Researcher: A loop phenylalanine lies among helices at this site on a bacterial 4-oxalocrotonate tautomerase-like domain-containing protein. How does the nanobody meet it?

The target sequence is: MPITVHATEGVLSGDAEQQVFAELTHAFLNRHQLVGNAFLTPNVIGEINVIPKGKSFAGGKPNDIVVIELKVPSFALATPEQKQGFVADATEIVSRATGGRHPKERIFVNMVHAIDGLWGIAGTTYTNTDLLDAVGRAG

The starting nanobody is: QVQLQESGGGLVQPGGSLRLSCAASGTSSSLDFAGWYRQAPGKERELVASIFPGGVIIYAESVEGRFTISRDNVKNTLYLQMNSLKPEDTAMYYCRDGRDNSWGQGTQVTVSS

Co-folded model of the target and the binder:
């Protein structure tokens, strides 16, 4: 389950990035009541993409932004409560990481549900039932 | 550890229906992440239907539209309503709690004319 953070250069420090991804991973697992699951935890992966100064825009004008993007199975973050809860968590996590210097109205969260059977992990494809089986086995 | 006991299996004609039950006991059981598996002779055990935390339900393609998983939180029981049964549904059916990887003993379903 990749979590990608796009942030304009200077919005997040290098030290803050590690904390952001630790907290985002916890928030994702917590919204499913699966904190500590041995299959899910290492498979919630993250990356940061730093946008050079002057190359990010809001309303067609240069501006600093943060975009948090998730690609998850269709059973993950599937309820309105889970969606709203994660959006709120992720927004607060990033806002704290910037010391409140980056406004929340320029923190965006979007989610994409992956097509069933298109998860490749360690050379193996996983369907939704395969993923649920693996999560359950890791108990 | 959760203790699981399945019931409701039997012999049924093609097109028939059965309802499986899985009674859970144990101080931490909620069946909020639980499912039904089946194993036909010579095949691997496969997930048939599962409830995921938050109430999302996932079915295997082969049973979608014919089988319905549900739970009763008061009785701490997981159900599988199986309609329009086919000979290929013949298998030993198992209940599983995905929070502690516990299995029931299984109940046999046989679909034969």
């Amino acid at each position: 389950m990749p979590i990608t953070v796009h942030a304009t250069e200077g919005v997040l420090s290098g030290d803050a990035e590690q904390q952001v991804f630790a907290e985002l991973t916890h928030a994702f697992l917590n919204r499913h009541q699966l904190v500590g699951n041995a299959f899910l935890t290492p498979n919630v992966i993250g990356e940061i993409n730093v946008i050079p100064k002057g190359k990010s825009f809001a309303g067609g004008k240069p501006n600093d932004i943060v975009v948090i993007e998730l690609k998850v199975p269709s059973f993950a973050l599937a309820t309105p409560e889970q969606k709203q809860g994660f959006v709120a968590d992720a927004t607060e996590i990033v806002s704290r990481a910037t010391g409140g210097r980056h406004p929340k109205e320029r923190i965006f969260v979007n989610m994409v549900h992956a097509i069933d059977g298109l998860w490749g992990i360690a050379g193996t494809t996983y369907t939704n039932t395969d993923l649920l089986d693996a999560v359950g086995r890791a108990g | 550890q959760v203790q699981l006991q399945e019931s409701g299996g039997g012999l049924v004609q093609p097109g028939g229906s059965l309802r499986l039950s899985c009674a859970a006991s144990g101080t931490s059981s909620s069946l909020d992440f639980a499912g039904w598996y089946r194993q036909a002779p010579g095949k691997e055990r496969e997930l048939v239907a599962s409830i995921f935390p938050g109430g999302v339900i996932i079915y295997a393609e082969s049973v979608e539209g014919r089988f319905t998983i549900s739970r009763d939180n008061v009785k701490n029981t997981l159900y599988l309503q199986m309609n329009s049964l086919k000979p290929e549904d013949t298998a030993m059916y198992y209940c599983r709690d995905g929070r502690d990887n516990s299995w029931g003993q299984g109940t046999q379903v046989t679909v034969s004319s």

Modeller: All structures and outcomes here are computed, not measured, and real binding may differ. Numbering is sequential along each chain, with no antibody scheme.

That residue is target Phe75, contacted by the binder's CDR2 residues Phe52, Val56 and Ile58. Binder Phe33 in CDR1 rests against target Leu34, Val135 and Gly136. Target Asp133 takes a hydrogen bond from framework Tyr37 and a salt bridge from Arg96 in CDR3.

Researcher: What does p.Asn101Lys in CDR3 do to the binder's affinity?

Modeller: It lowers predicted affinity, so the starting design remains the current lead. Asn101 lies against target Arg137 and hydrogen-bonds to its backbone, whereas the variant has no reliable pose. Lysine may lose that bond while bringing two positive charges together.

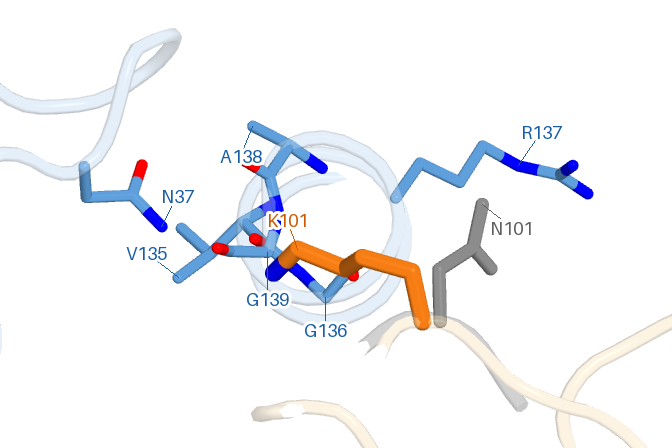
p.Asn101Lys overlaid on the earlier pose, with the old side chain gray, the new one orange and target residues, including Gly136 and Arg137, blue. Here and below, any dashes link polar atoms that lie close in one sampled model; a bond that most other predictions lack is treated as absent in the text.

Researcher: In what direction, if any, would p.Ser50Gly in CDR2 move binding?

Modeller: Upward, in the prediction, and this becomes the current lead. Both serine and glycine only graze target Leu132. Elsewhere, binder Leu47 gains contact with Leu132, while binder Phe52 loses target His32. The contacts at position 50 itself don't explain the gain.

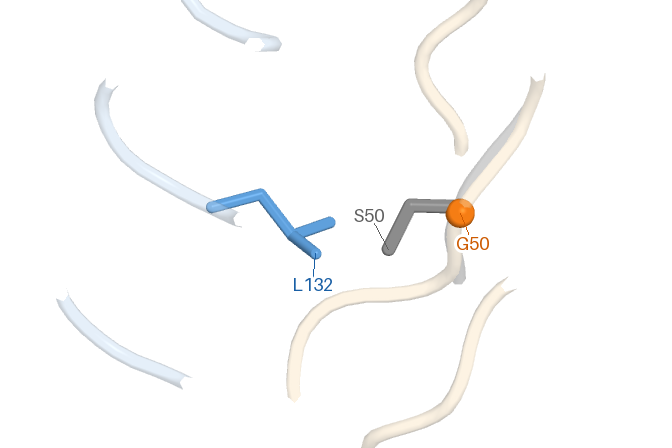
p.Ser50Gly beside target Leu132.

Researcher: How would you characterise the impact of p.Gly50Ser with p.Val56Leu, both in CDR2, on the bound state?

Modeller: The modelled bound state is greatly destabilised, and neither mutation is kept. Val56 sits against target Phe75 and Ala78, but the variant cannot be placed with confidence. With serine restored, it differs from the starting design only by Leu56, suggesting that the longer side chain fits poorly there.

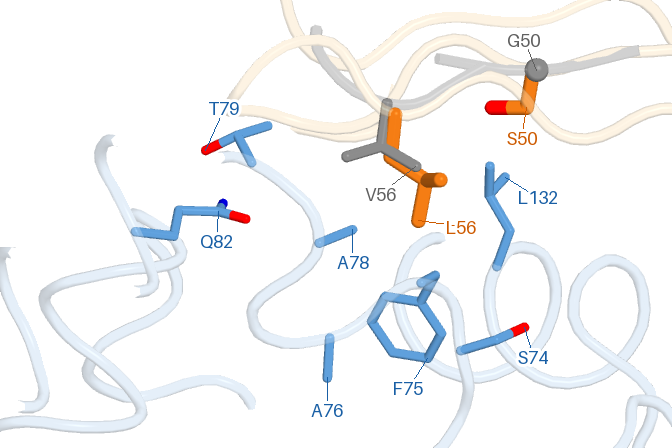
p.Gly50Ser and p.Val56Leu overlaid on the earlier pose, near target Phe75, Ala78 and Leu132.

Researcher: Does p.Gly54Ser in CDR2 strengthen or weaken the complex?

Modeller: It is predicted to weaken it sharply, so glycine stays. Gly54 just brushes target Gln33, Thr79 and Gln82, and with serine no dependable pose emerges. The loop may need a backbone conformation that glycine allows, or lack room for a side chain.

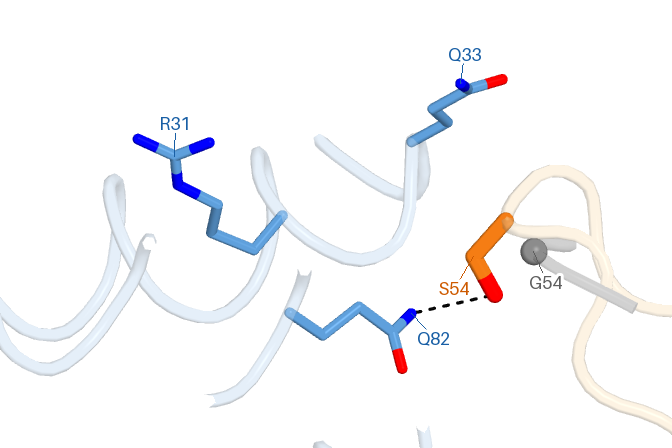
p.Gly54Ser with target Arg31, Gln33 and Gln82.

Researcher: Can you tell me whether p.Val56Phe in CDR2 with p.Arg99Gln in CDR3 improves affinity?

Modeller: No, predicted affinity drops steeply, and the current lead stands. There, Val56 contacts target Phe75 and Ala78, and Arg99 hydrogen-bonds to the backbone of target Gln33. The variant's placement is uncertain. The ring could be too bulky or glutamine too short, but their effects can't be separated.

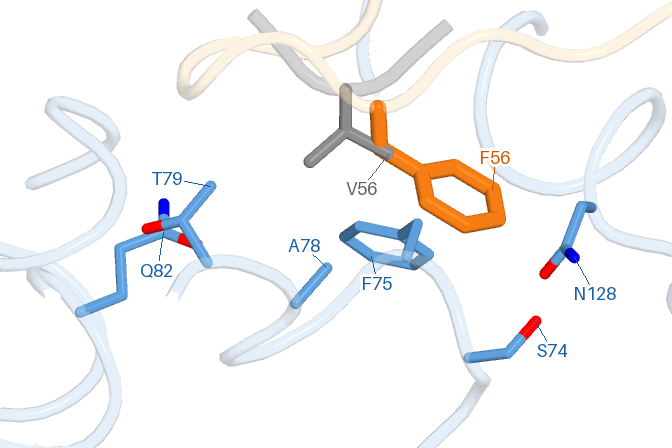
p.Val56Phe near target Phe75, Ala78 and Asn128.

Researcher: What do p.Phe52Trp and p.Val56Trp, together in CDR2, do to affinity?

Modeller: They greatly lower the expected affinity, and both are dropped. In the current lead, Phe52 meets target Phe75 and Leu132, and Val56 also leans on Phe75. The variant has no convincing pose. Two tryptophans may overcrowd this hydrophobic patch, though either alone could be responsible.

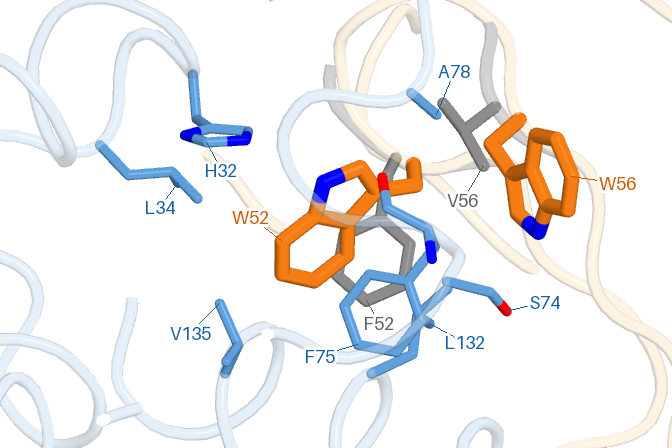
p.Phe52Trp and p.Val56Trp among target His32, Phe75, Ala78 and Leu132.

Researcher: Which way, if any, would p.Gly98Leu in CDR3 move binding?

Modeller: Predicted binding moves upward, so Leu98 joins Gly50 in the current lead. Glycine scarcely reaches target Gly136 and Gly139, whereas leucine settles against Gly136. A helical glycine leaves the backbone exposed, and leucine plausibly covers it. Binder Arg96 gives up its packing and hydrogen bond with Gly136, while binder Phe52 regains target His32.

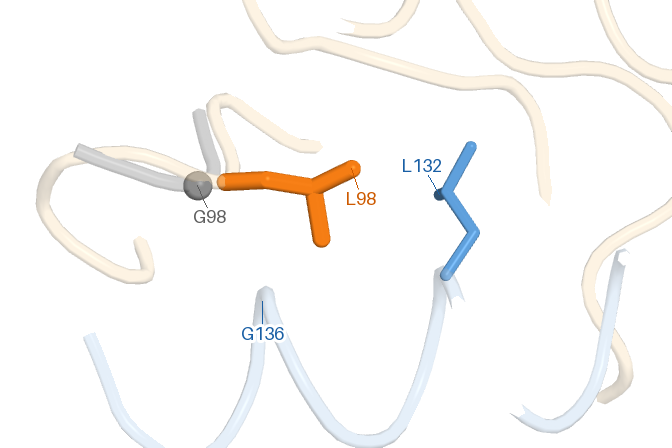
p.Gly98Leu with target Leu132 and Gly136.

Researcher: How do p.Ile58Val in CDR2 and p.Arg99Phe in CDR3 together affect the bound state?

Modeller: It is destabilised in the model, so neither is carried forward. Val58 keeps isoleucine's contacts with target Asn128, Thr129 and Leu132 but loses Phe75. Phe99 rests on target Gln33, but its ring cannot supply arginine's hydrogen bond. Binder Phe52 also loses target His32 and Leu34, and binder Val56 loses target Ala78. Either mutation could underlie this thinner interface.

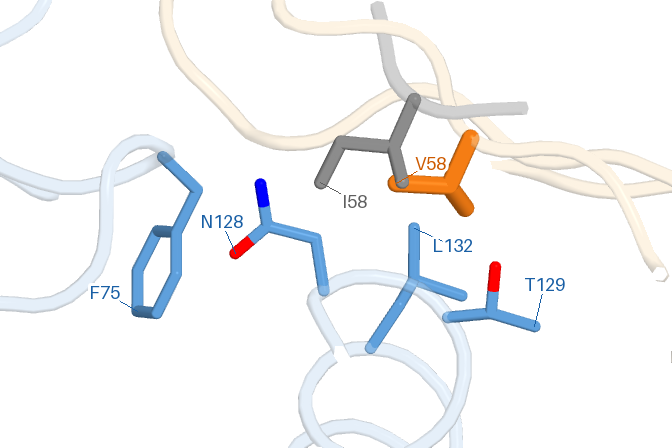
p.Ile58Val with target Phe75, Asn128, Thr129 and Leu132.

Researcher: Does pairing p.Pro53Val with p.Ile58Val in CDR2 strengthen or weaken the complex?

Modeller: It strengthens the predicted complex, and both enter the current lead. Val53 trades proline's contact with target Leu34 for His32 and Gln33, keeping the backbone hydrogen bond to target Gln82. Here Val58 retains all of isoleucine's partners, including Phe75. Binder Phe33 loses target Leu34, and Arg99 loses its hydrogen bond. CDR2 may sit better overall, but neither valine can be credited alone.

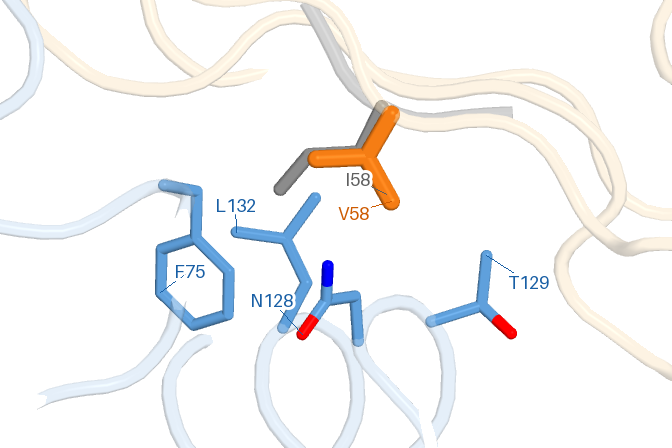
p.Ile58Val beside target Phe75, Asn128, Thr129 and Leu132.

Researcher: Would p.Gly50Ser with p.Ile57Thr, both in CDR2, improve affinity?

Modeller: Yes, computed affinity improves, and this variant becomes the current lead. Position 50 still only skims target Leu132, and neither residue at 57 makes lasting target contact. Binder Arg99 recovers its bond to target Gln33, while binder Val53 loses contact with that residue. The mutated positions offer no direct explanation. Since glycine is favored in the earlier comparison, either threonine outweighs serine's cost or the preference at 50 depends on its surroundings.

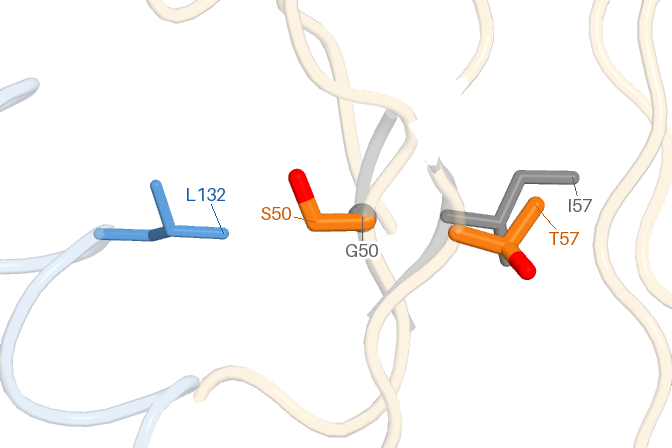
p.Gly50Ser and p.Ile57Thr with target Leu132.

Researcher: What do p.Phe33His in CDR1 and p.Arg96Leu in CDR3 do to affinity?

Modeller: They lower predicted affinity severely, leaving the current lead unchanged. Phe33 now covers target Leu132, Val135 and Gly136. Arg96 forms the salt bridge with target Asp133, although it is close to the like-charged target Arg137. The variant yields no trustworthy pose. Histidine is more polar and leucine cannot form a salt bridge, so both could contribute.

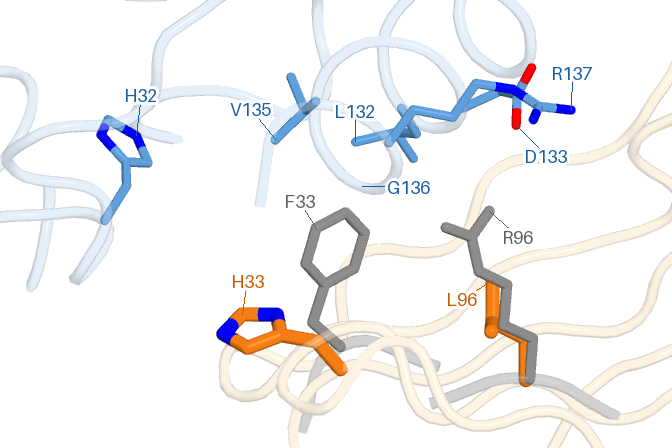
p.Phe33His and p.Arg96Leu overlaid on the earlier pose, near target Leu132, Asp133, Val135 and Arg137.

Researcher: In what direction, if any, would p.Arg99Ser in CDR3 move binding?

Modeller: Far downward, by prediction, so arginine stays. The variant has no reliable placement, and serine is probably too short to reach the backbone of target Gln33 as arginine does. That bond may not be the whole explanation, since the p.Pro53Val and p.Ile58Val variant improves without it. Arginine's length or charge may matter too.

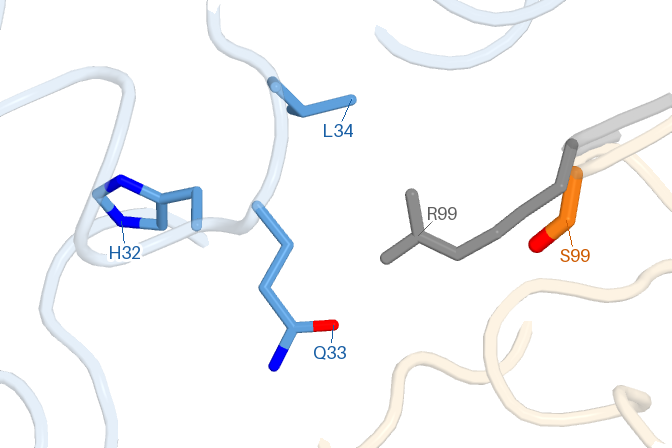
p.Arg99Ser overlaid on the earlier pose, beside target His32, Gln33 and Leu34.

Researcher: How would you describe the impact of p.Gly54His in CDR2 with p.Arg99Thr in CDR3 on the bound state?

Modeller: The computed bound state is strongly destabilised, and neither is kept. Gly54 lightly touches target Thr79 and Arg99 bonds to target Gln33, but the variant's pose is unresolved. Each position already fares badly with serine alone, so both mutations may be costly.

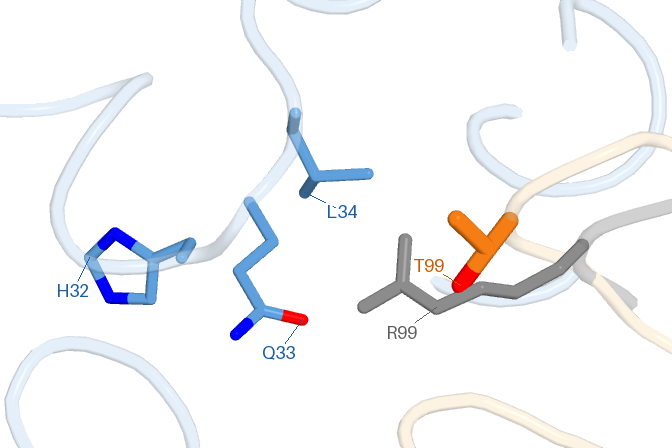
p.Arg99Thr with target His32, Gln33 and Leu34.

Researcher: Does p.Phe33Ser in CDR1 strengthen or weaken the complex?

Modeller: It weakens the modelled complex greatly, so phenylalanine stays. The ring spans target Leu132, Val135 and Gly136, and without it the binder cannot be confidently positioned. This single mutation suggests that a small polar side chain cannot cover that nonpolar helix face.

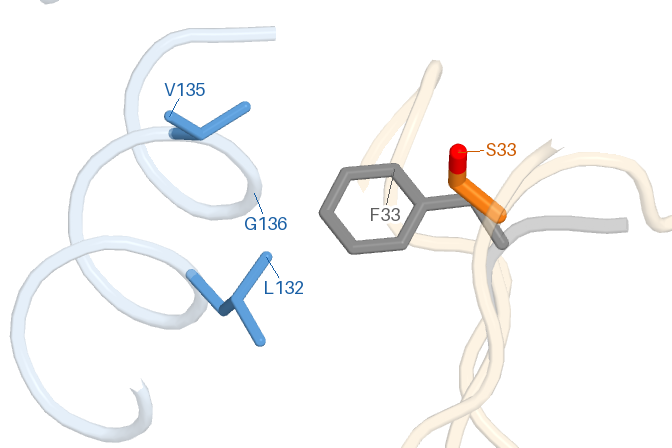
p.Phe33Ser with target Leu132, Val135 and Gly136.

Researcher: Can you tell me whether p.Tyr59Phe in CDR2 improves affinity?

Modeller: No, predicted affinity is about steady, and the current lead keeps tyrosine. Either ring makes only glancing contact with target Asp116 and Thr129, so the hydroxyl appears to add little.

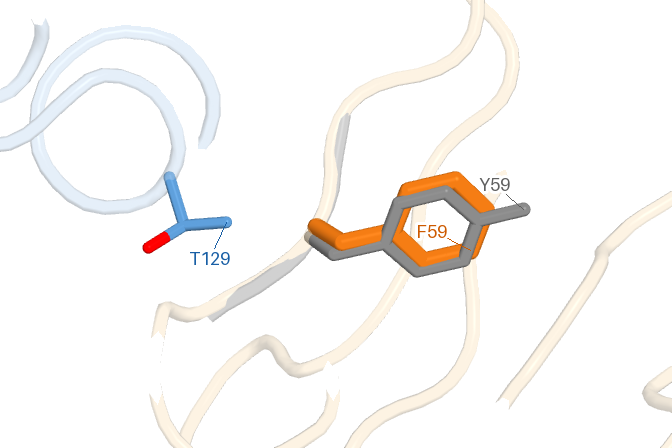
p.Tyr59Phe beside target Thr129.

Researcher: Which design is best overall?

Modeller: The one carrying p.Pro53Val, p.Ile57Thr, p.Ile58Val and p.Gly98Leu, with position 50 back to serine. It is predicted to bind far better than the starting design, with a confidently modelled interface.

Its sequence is: QVQLQESGGGLVQPGGSLRLSCAASGTSSSLDFAGWYRQAPGKERELVASIFVGGVTVYAESVEGRFTISRDNVKNTLYLQMNSLKPEDTAMYYCRDLRDNSWGQGTQVTVSS

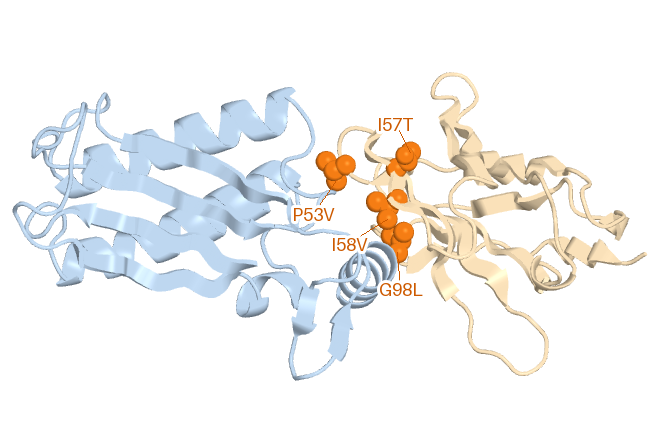
The whole final complex, with the target pale blue, the binder pale orange and side chains that differ from the start as orange spheres.

Researcher: What does this target want from a binder?

Modeller: The predictions favor closely sized hydrophobic cover. Binder Phe33 and Leu98 lie along the target helix at Gly136, and Leu47 meets it around Leu132. Binder Phe52, Val56 and Val58 surround target Phe75, and binder Val53 meets target His32 while its backbone bonds to target Gln82. Around this core, binder Tyr37 and Arg96 pair with target Asp133, and the long Arg99 reaches the backbone of target Gln33.

The predictions also favor keeping binder Gly54, and disfavor larger side chains at 56, a small polar residue at 33, replacing Arg99, and lysine at 101. Position 59 accepts either tyrosine or phenylalanine, and position 50 has no settled preference. Support for Phe52, Val53, Thr57, Val58 and Arg96 is less direct, because those positions change only alongside another mutation.